Client: The target is an adaptor protein from Eubacteriales: MTIQPIGSASVALYITPADLKEHGLTPAGLTLERALAITQTAFHEAGITLEGSIEIEAYPDACGVLVFAHVRAPERAWFSFDELEPVVAAARDLPPPRPDAALLWWEDRWWLSLGAGEEQAIARLSEFGRCETARPHLEARLAEHGRPVWDQDALTALLSYFPV

The starting minibinder is: NNRPVRFVTAEGVYEWSDEEIREIIQDIIFDLAFEEGLSYETARRIYRRFMRGLREGFREDRLRRRLRRR

In silico complex, binder last:
Amino acid sequence: MTIQPIGSASVALYITPADLKEHGLTPAGLTLERALAITQTAFHEAGITLEGSIEIEAYPDACGVLVFAHVRAPERAWFSFDELEPVVAAARDLPPPRPDAALLWWEDRWWLSLGAGEEQAIARLSEFGRCETARPHLEARLAEHGRPVWDQDALTALLSYFPV
Amino acid sequence: NNRPVRFVTAEGVYEWSDEEIREIIQDIIFDLAFEEGLSYETARRIYRRFMRGLREGFREDRLRRRLRRR
């Protein structure tokens, strides 16, 4: 198996026929579970820390499998709350200008998201709600099942209904 | 591991020419390198190193299979 790191977050792999046989695989039969296991080994050997989601692209050919994998930093930070009051309290705690945020309701919880680059706001929000950013498949589940309250400017909207 | 994983694979086994597979490898390696802010020269060195390792690994794999047959 050929493993080539690309910077600090990515690897290129070539999985030979001998390597496939050792894992009980065919080029066309590479599953998510198997690709993940091989890729995690490759990241470990490359000294790459897994902090975020992993994107894997596999290109089977006649002689083996090309695999490209990278760790993608999340685009959104996510928080969940048992009640709405902590969300209002968090909105009051944040100094203007408040970051653009979205609010959803799902499974008897309130869900707040904001850009992952809003580091000061994220640090403050951790005092009011549970950080859920690393939860697998969260964004897809919220998009499919969640009830949006506000798609943007949710903190400002909350404070218009719950003034200081 | 509870980390999110996005998995993408090509449909079936595809037979690329040597030129086509080199272009795919180069395009993807350069894209990944540039996303991390690496220079063109660094991306080219990474590509060349990967291609060298690929050729060496393929030769070793062929040799191992032939030795097992004999």
């Amino acid at each position: 198996m050929t493993i080539q790191p690309i910077g600090s977050a990515s690897v290129a792999l070539y999985i030979t026929p001998a390597d496939l046989k050792e894992h009980g695989l065919t080029p066309a039969g590479l599953t998510l579970e198997r690709a993940l296991a091989i890729t995690q080994t490759a990241f470990h050997e490359a000294g790459i820390t897994l902090e975020g989601s992993i994107e894997i692209e596999a290109y089977p050919d006649a002689c083996g499998v090309l695999v490209f994998a990278h760790v993608r930093a999340p685009e959104r930070a996510w928080f969940s709350f048992d009640e709405l009051e902590p969300v209002v309290a968090a909105a009051r705690d944040l100094p203007p200008p408040r970051p653009d945020a979205a609010l959803l309701w799902w499974e008897d919880r309130w869900w707040l998201s904001l850009g992952a680059g809003e580091e000061q706001a994220i640090a403050r929000l951790s005092e009011f709600g549970r950080c859920e950013t690393a939860r697998p498949h969260l964004e897809a589940r919220l998009a499919e099942h969640g009830r949006p309250v506000w798609d943007q400017d949710a903190l400002t909207a909350l404070l218009s209904y719950f003034p200081v | 591991n509870n980390r999110p994983v996005r998995f993408v694979t090509a449909e079936g086994v595809y037979e690329w020419s040597d030129e086509e597979i080199r272009e795919i490898i180069q395009d993807i390696i350069f894209d990944l390198a540039f996303e991390e802010g690496l220079s063109y020269e660094t991306a080219r060195r990474i590509y060349r190193r990967f291609m060298r390792g690929l050729r060496e690994g393929f030769r070793e794999d062929r040799l191992r299979r032939r030795l097992r047959r004999r």

Consultant: Every structure and outcome here comes from computational prediction, with nothing measured in a lab.

Client: What do Ile46Met and Arg49Glu do in the binder's second helix?

Consultant: Ile46 rests on target Gln4 and Ile6, while Arg49 grazes Gln4. The variant ranks worse. It has no reliable pose, so neither mutation can be singled out.

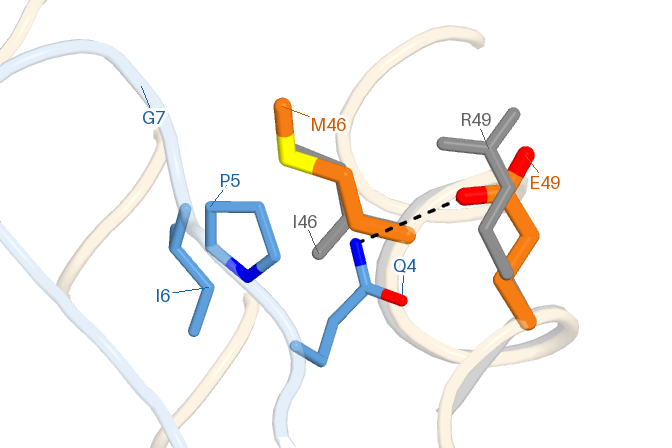
Ile46Met and Arg49Glu, with old side chains gray, new ones orange, and target residues including Gln4 and Ile6 blue. In every panel, a dashed line is a polar contact in that particular model; the text follows the consensus of the predictions, so the two can differ.

Client: And Ile25Trp, in the first helix?

Consultant: Ile25 sits against target Leu66 and Phe68. Predicted affinity decreases sharply, and the binder cannot be placed with confidence. Tryptophan is probably too large for this hydrophobic spot.

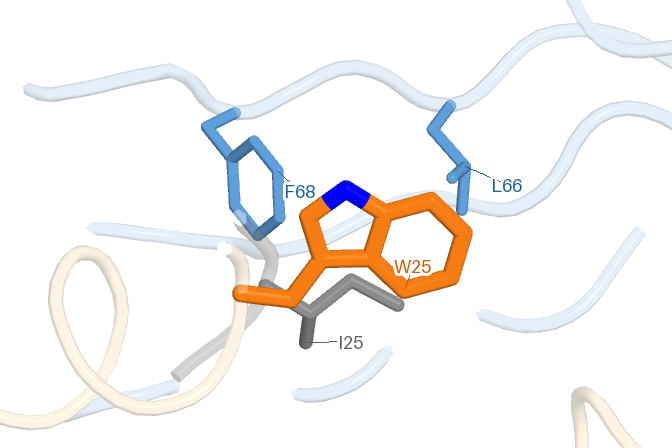
Ile25Trp beside target Leu66 and Phe68.

Client: How about Ile28Lys with Gly57Phe, one in each helix?

Consultant: Ile28 touches target Tyr59 and Phe68; Gly57 has no consistent partner. This variant ranks better and becomes the incumbent. Lys28 keeps the Phe68 contact and forms a salt bridge with target Glu57, while Phe57 reaches target Tyr14, Thr16 and Pro17. The charge pairing, the aromatic packing or both could be responsible.

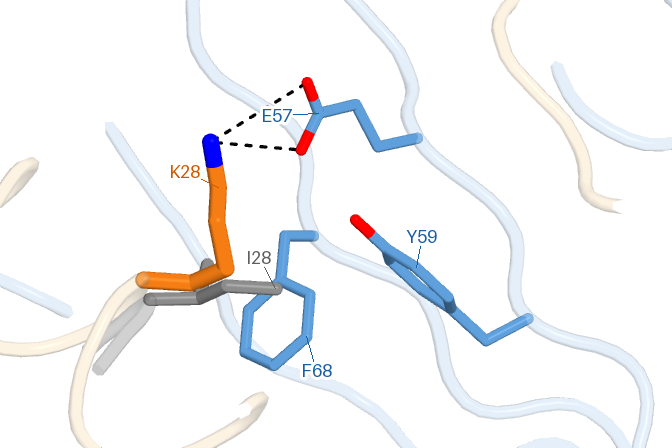
Ile28Lys with target Glu57, Tyr59 and Phe68.

Client: What about Thr9Val, in the binder's strand?

Consultant: Thr9 contacts target Ala58 and hydrogen-bonds to its backbone. The mutation is predicted to boost binding and is kept. Valine, similar in shape but nonpolar, leans on target Pro60, which may be worth more than the lost bond.

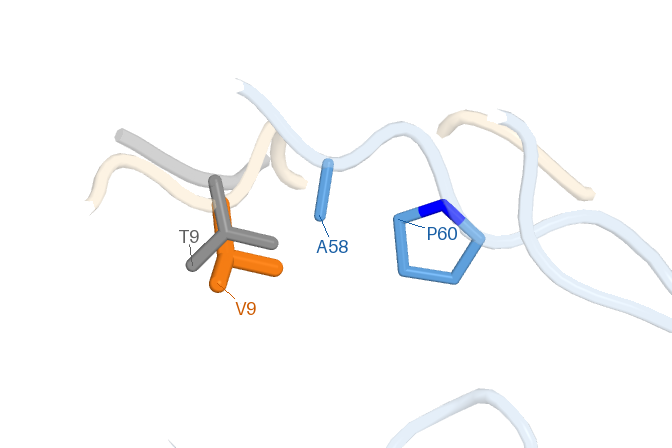
Thr9Val with target Ala58 and Pro60.

Client: And Arg6Lys with Glu35Tyr?

Consultant: In the strand, Arg6 pairs its backbone with target Ile54 and Ile56 and touches Glu55. Glu35, in the first helix, brushes target His70. The ranking hardly moves, so the incumbent stays. Lys6 preserves those contacts and Tyr35 only skims target Arg72, which probably explains the tie.

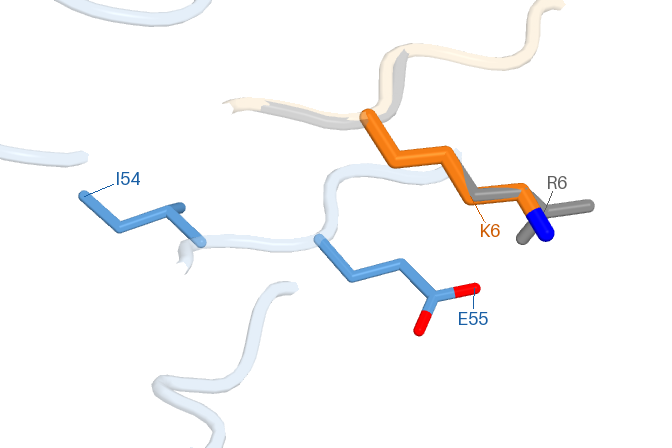
Arg6Lys beside target Ile54 and Glu55.

Client: What does Glu36Lys do in the first helix?

Consultant: Glu36 lies against the target's Gly7–Ala9 loop, hydrogen-bonding to Ser8 and to the backbone of Ser8 and Ala9. The variant is a poorer predicted binder. Lysine retains only contact with Ala9; its positive charge may be ill suited to a loop offering hydrogen-bond donors.

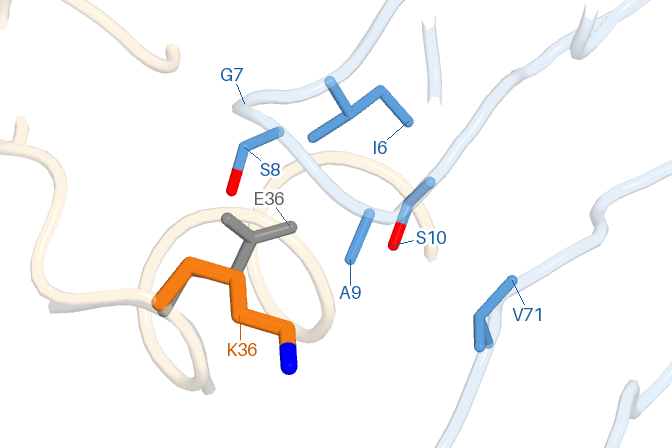
Glu36Lys at target Gly7, Ser8 and Ala9.

Client: And Val8Arg, in the strand?

Consultant: Val8 makes backbone hydrogen bonds with target Ile56 and Ala58. Predicted affinity is about the same, and valine stays. Arginine keeps those bonds and adds a salt bridge to target Glu57, perhaps redundant because binder Lys28 already pairs with it.

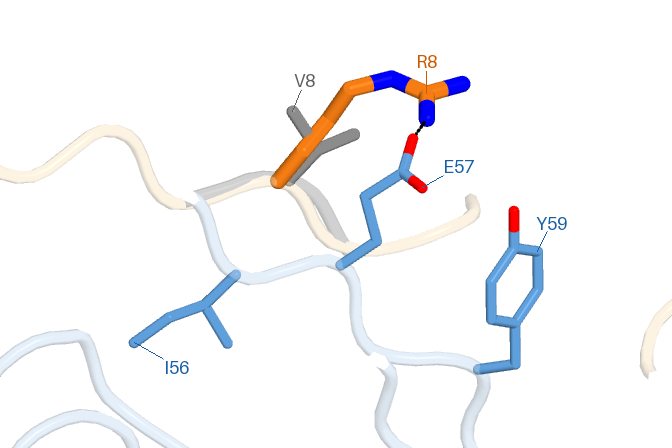
Val8Arg with target Ile56, Glu57 and Tyr59.

Client: How do Asn2Arg and Phe50Trp fare together?

Consultant: Asn2, in a loop, makes no lasting contact, whereas Phe50, in the second helix, nestles among target Thr2, Gln4, Ala12, Leu13 and Leu66. The pair is predicted to destabilize the complex greatly. No dependable pose emerges. Crowding by the larger ring is plausible, though that mutation is not isolated.

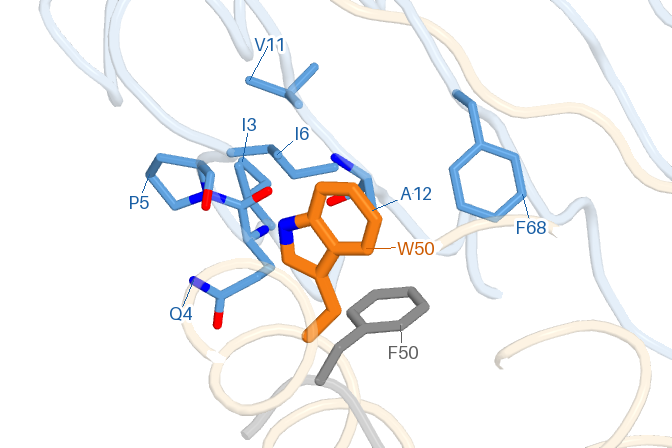
Phe50Trp laid onto the earlier pose, near target Gln4, Ile6, Ala12 and Phe68.

Client: What about Glu36Phe?

Consultant: This replaces the glutamate bonded to target Ser8 and Ala9. It ranks far worse. The ring meets target Ala9 and His70 without hydrogen bonding, and binder Ile29 loses target Ala12, suggesting that the bulk disturbs how the helix sits.

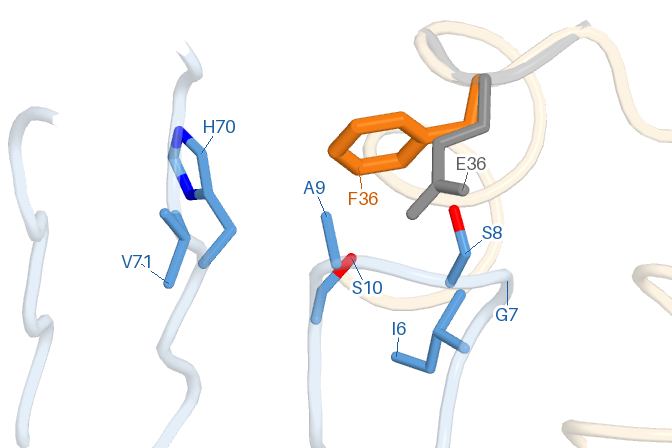
Glu36Phe with target Ser8, Ala9 and His70.

Client: And Glu35Asp with Phe50Arg?

Consultant: Glu35 only just reaches target His70, while Phe50 covers the patch around target Ala12 and Leu13. Predicted affinity decreases steeply, leaving no trustworthy pose. Putting a charge on a largely nonpolar patch is the likelier cause, but Asp35 could contribute.

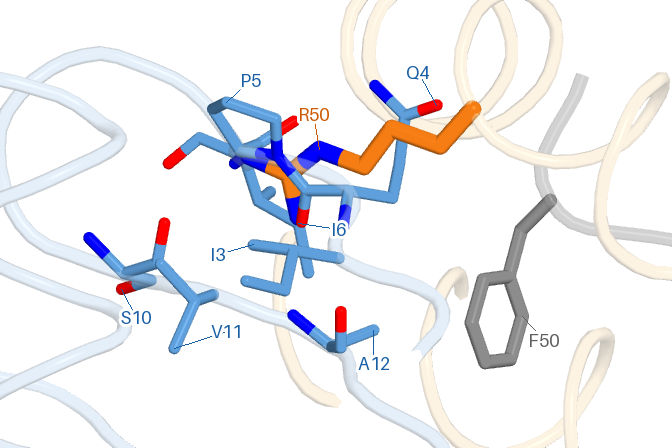
Phe50Arg laid onto the earlier pose, near target Gln4, Ile6 and Ala12.

Client: What happens with Leu32Pro, in the first helix?

Consultant: Leu32 fits against target Ile6, Ser10 and His70. The mutation is predicted to diminish binding severely. Proline holds no stable contact, and binder Ile25 and Ile29 lose packing too. Lacking a backbone amide hydrogen, proline probably distorts the helix.

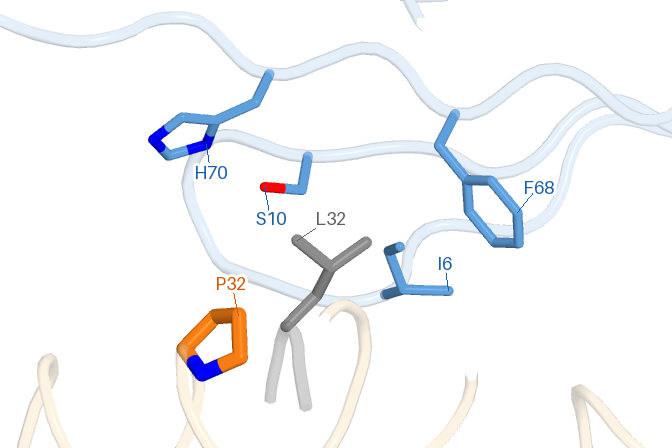
Leu32Pro with target Ile6, Ser10, Phe68 and His70.

Client: And Val13Met, in a binder loop?

Consultant: Val13 touches target Pro60 and Asp61. The variant ranks level with the incumbent, which stays. Methionine meets target Tyr59 instead, apparently an even trade.

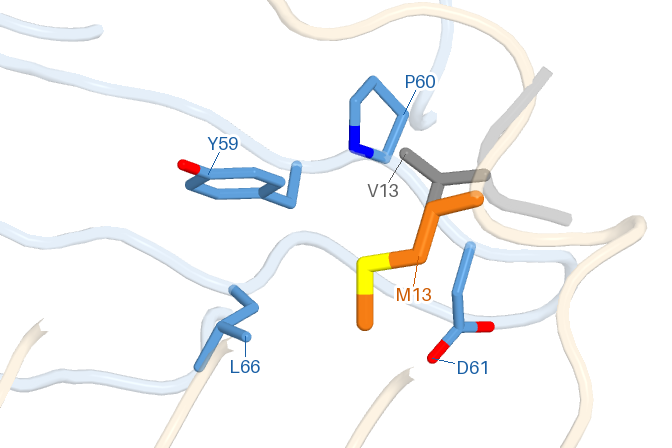
Val13Met near target Tyr59, Pro60 and Asp61.

Client: What about Asp61Arg, in the second helix?

Consultant: The binder's Asp61 has no regular partner on the target. Predicted affinity increases greatly, making this the incumbent. Arg61 forms a salt bridge with the target's own Asp61 and contacts its Cys63, probably turning repulsion into attraction. Binder Arg6 also gains a salt bridge with target Glu55.

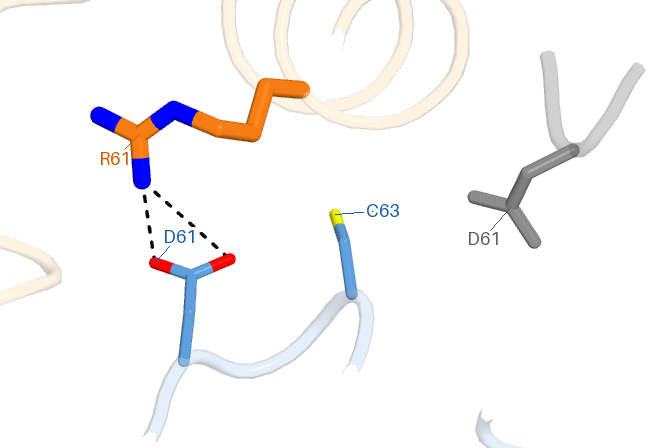
Binder Asp61Arg beside target Asp61 and Cys63, with the old binder laid onto the new pose.

Client: And Arg64Met, a turn further along?

Consultant: Arg64 lies on target Ala62 and Cys63. Predicted binding is essentially unchanged, so arginine remains. Methionine merely grazes Cys63, suggesting that this packing contributes little.

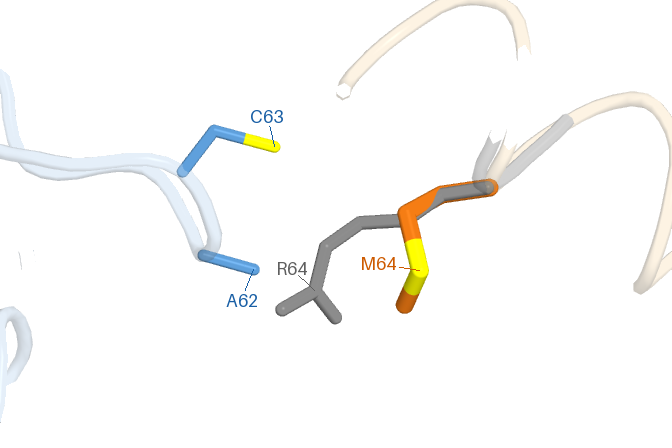
Arg64Met with target Ala62 and Cys63.

Client: How does Glu36Leu fare?

Consultant: Glu36 still hydrogen-bonds to target Ser8 and Ala9. The variant ranks about the same and is not kept. Leucine touches only Ala9, so those bonds seem dispensable, at least with binder Arg61 present.

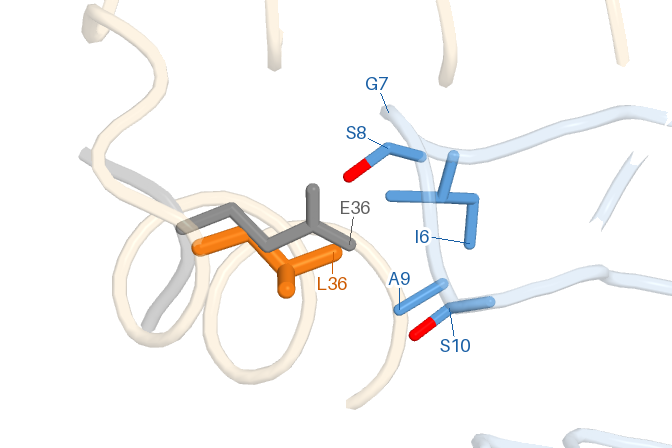
Glu36Leu beside target Gly7, Ser8 and Ala9.

Client: And Glu36Thr?

Consultant: The same glutamate contacts with the target loop are at stake. Predicted affinity holds steady, and the incumbent stays. Threonine scarcely reaches the loop, while binder Leu38 picks up target Gly7. The poorer results with lysine and phenylalanine may reflect charge and bulk, though those variants also lack Arg61.

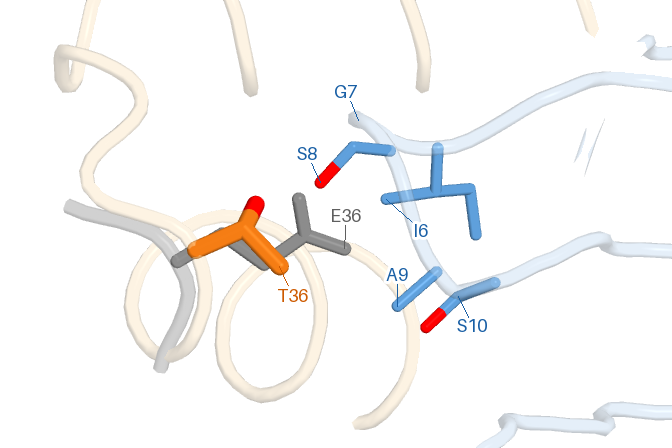
Glu36Thr beside target Gly7, Ser8 and Ala9.

Client: What do Arg6Pro and Phe57Ala do together?

Consultant: Arg6 bonds to target Ile54, Glu55 and Ile56; Phe57 now covers target Tyr14, Asp61, Cys63 and Leu66. This is a far poorer predicted binder. The pose shifts, Pro6 trades the backbone bonds and salt bridge for contact with target Leu32, and Ala57 retains only Tyr14. Broken strand pairing and lost aromatic packing could each matter.

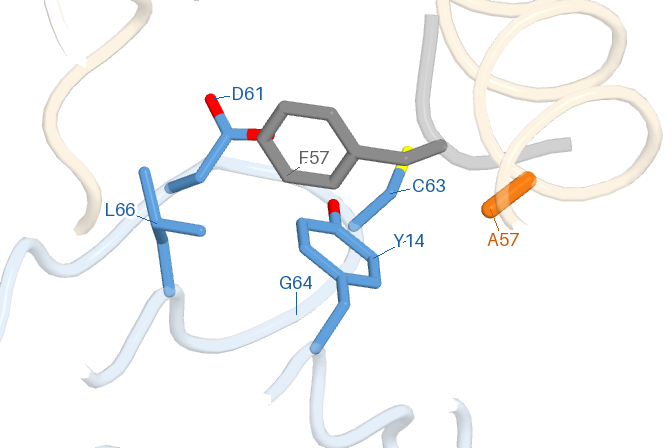
Phe57Ala with target Tyr14, Asp61, Cys63 and Leu66.

Client: And Arg6Lys alone?

Consultant: Arg6 has its backbone bonds to target Ile54 and Ile56 and its salt bridge to Glu55. The ranking is much the same, so arginine stays. Lysine loses the bridge but keeps the backbone pairing, which appears to matter more.

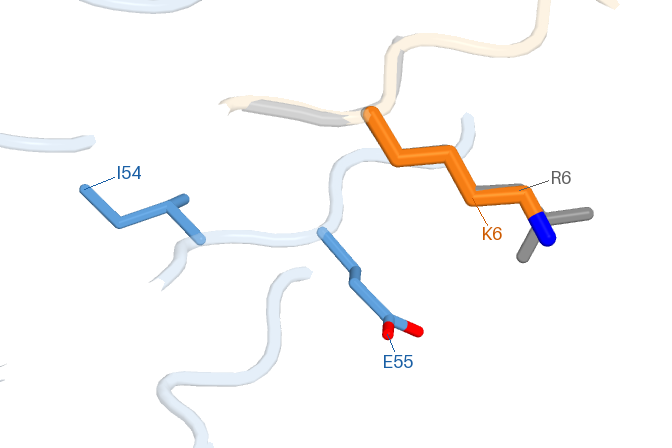
Arg6Lys with target Ile54 and Glu55.

Client: Which design is best overall?

Consultant: The one carrying Thr9Val, Ile28Lys, Gly57Phe and Asp61Arg, which ranks far better than the start and has a confidently predicted interface: NNRPVRFVVAEGVYEWSDEEIREIIQDKIFDLAFEEGLSYETARRIYRRFMRGLREFFRERRLRRRLRRR

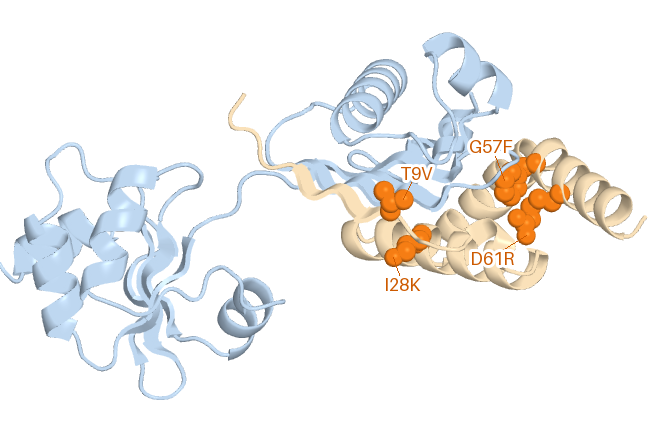
The final complex, with the target pale blue, the binder pale orange and side chains that differ from the start as orange spheres.

Client: What does this target want from a binder?

Consultant: The predictions favor a binder strand whose backbone pairs with target Ile54, Ile56 and Ala58, with valine at binder position 9. On the helices, they favor hydrophobic side chains of fitting size: Ile25, Leu32 and probably Ile46, Phe50 and Phe57, which are changed only in paired mutations. They strongly favor arginine at position 61, facing target Asp61, and possibly lysine at 28, facing target Glu57.

Binder positions 8, 13 and 64 tolerate the substitutions tried, position 6 accepts lysine, and 36 accepts leucine or threonine alongside Arg61. The predictions argue against tryptophan at 25, proline at 32, and lysine or phenylalanine at 36. Less certainly, they disfavor tryptophan or arginine at 50, proline at 6 and alanine at 57.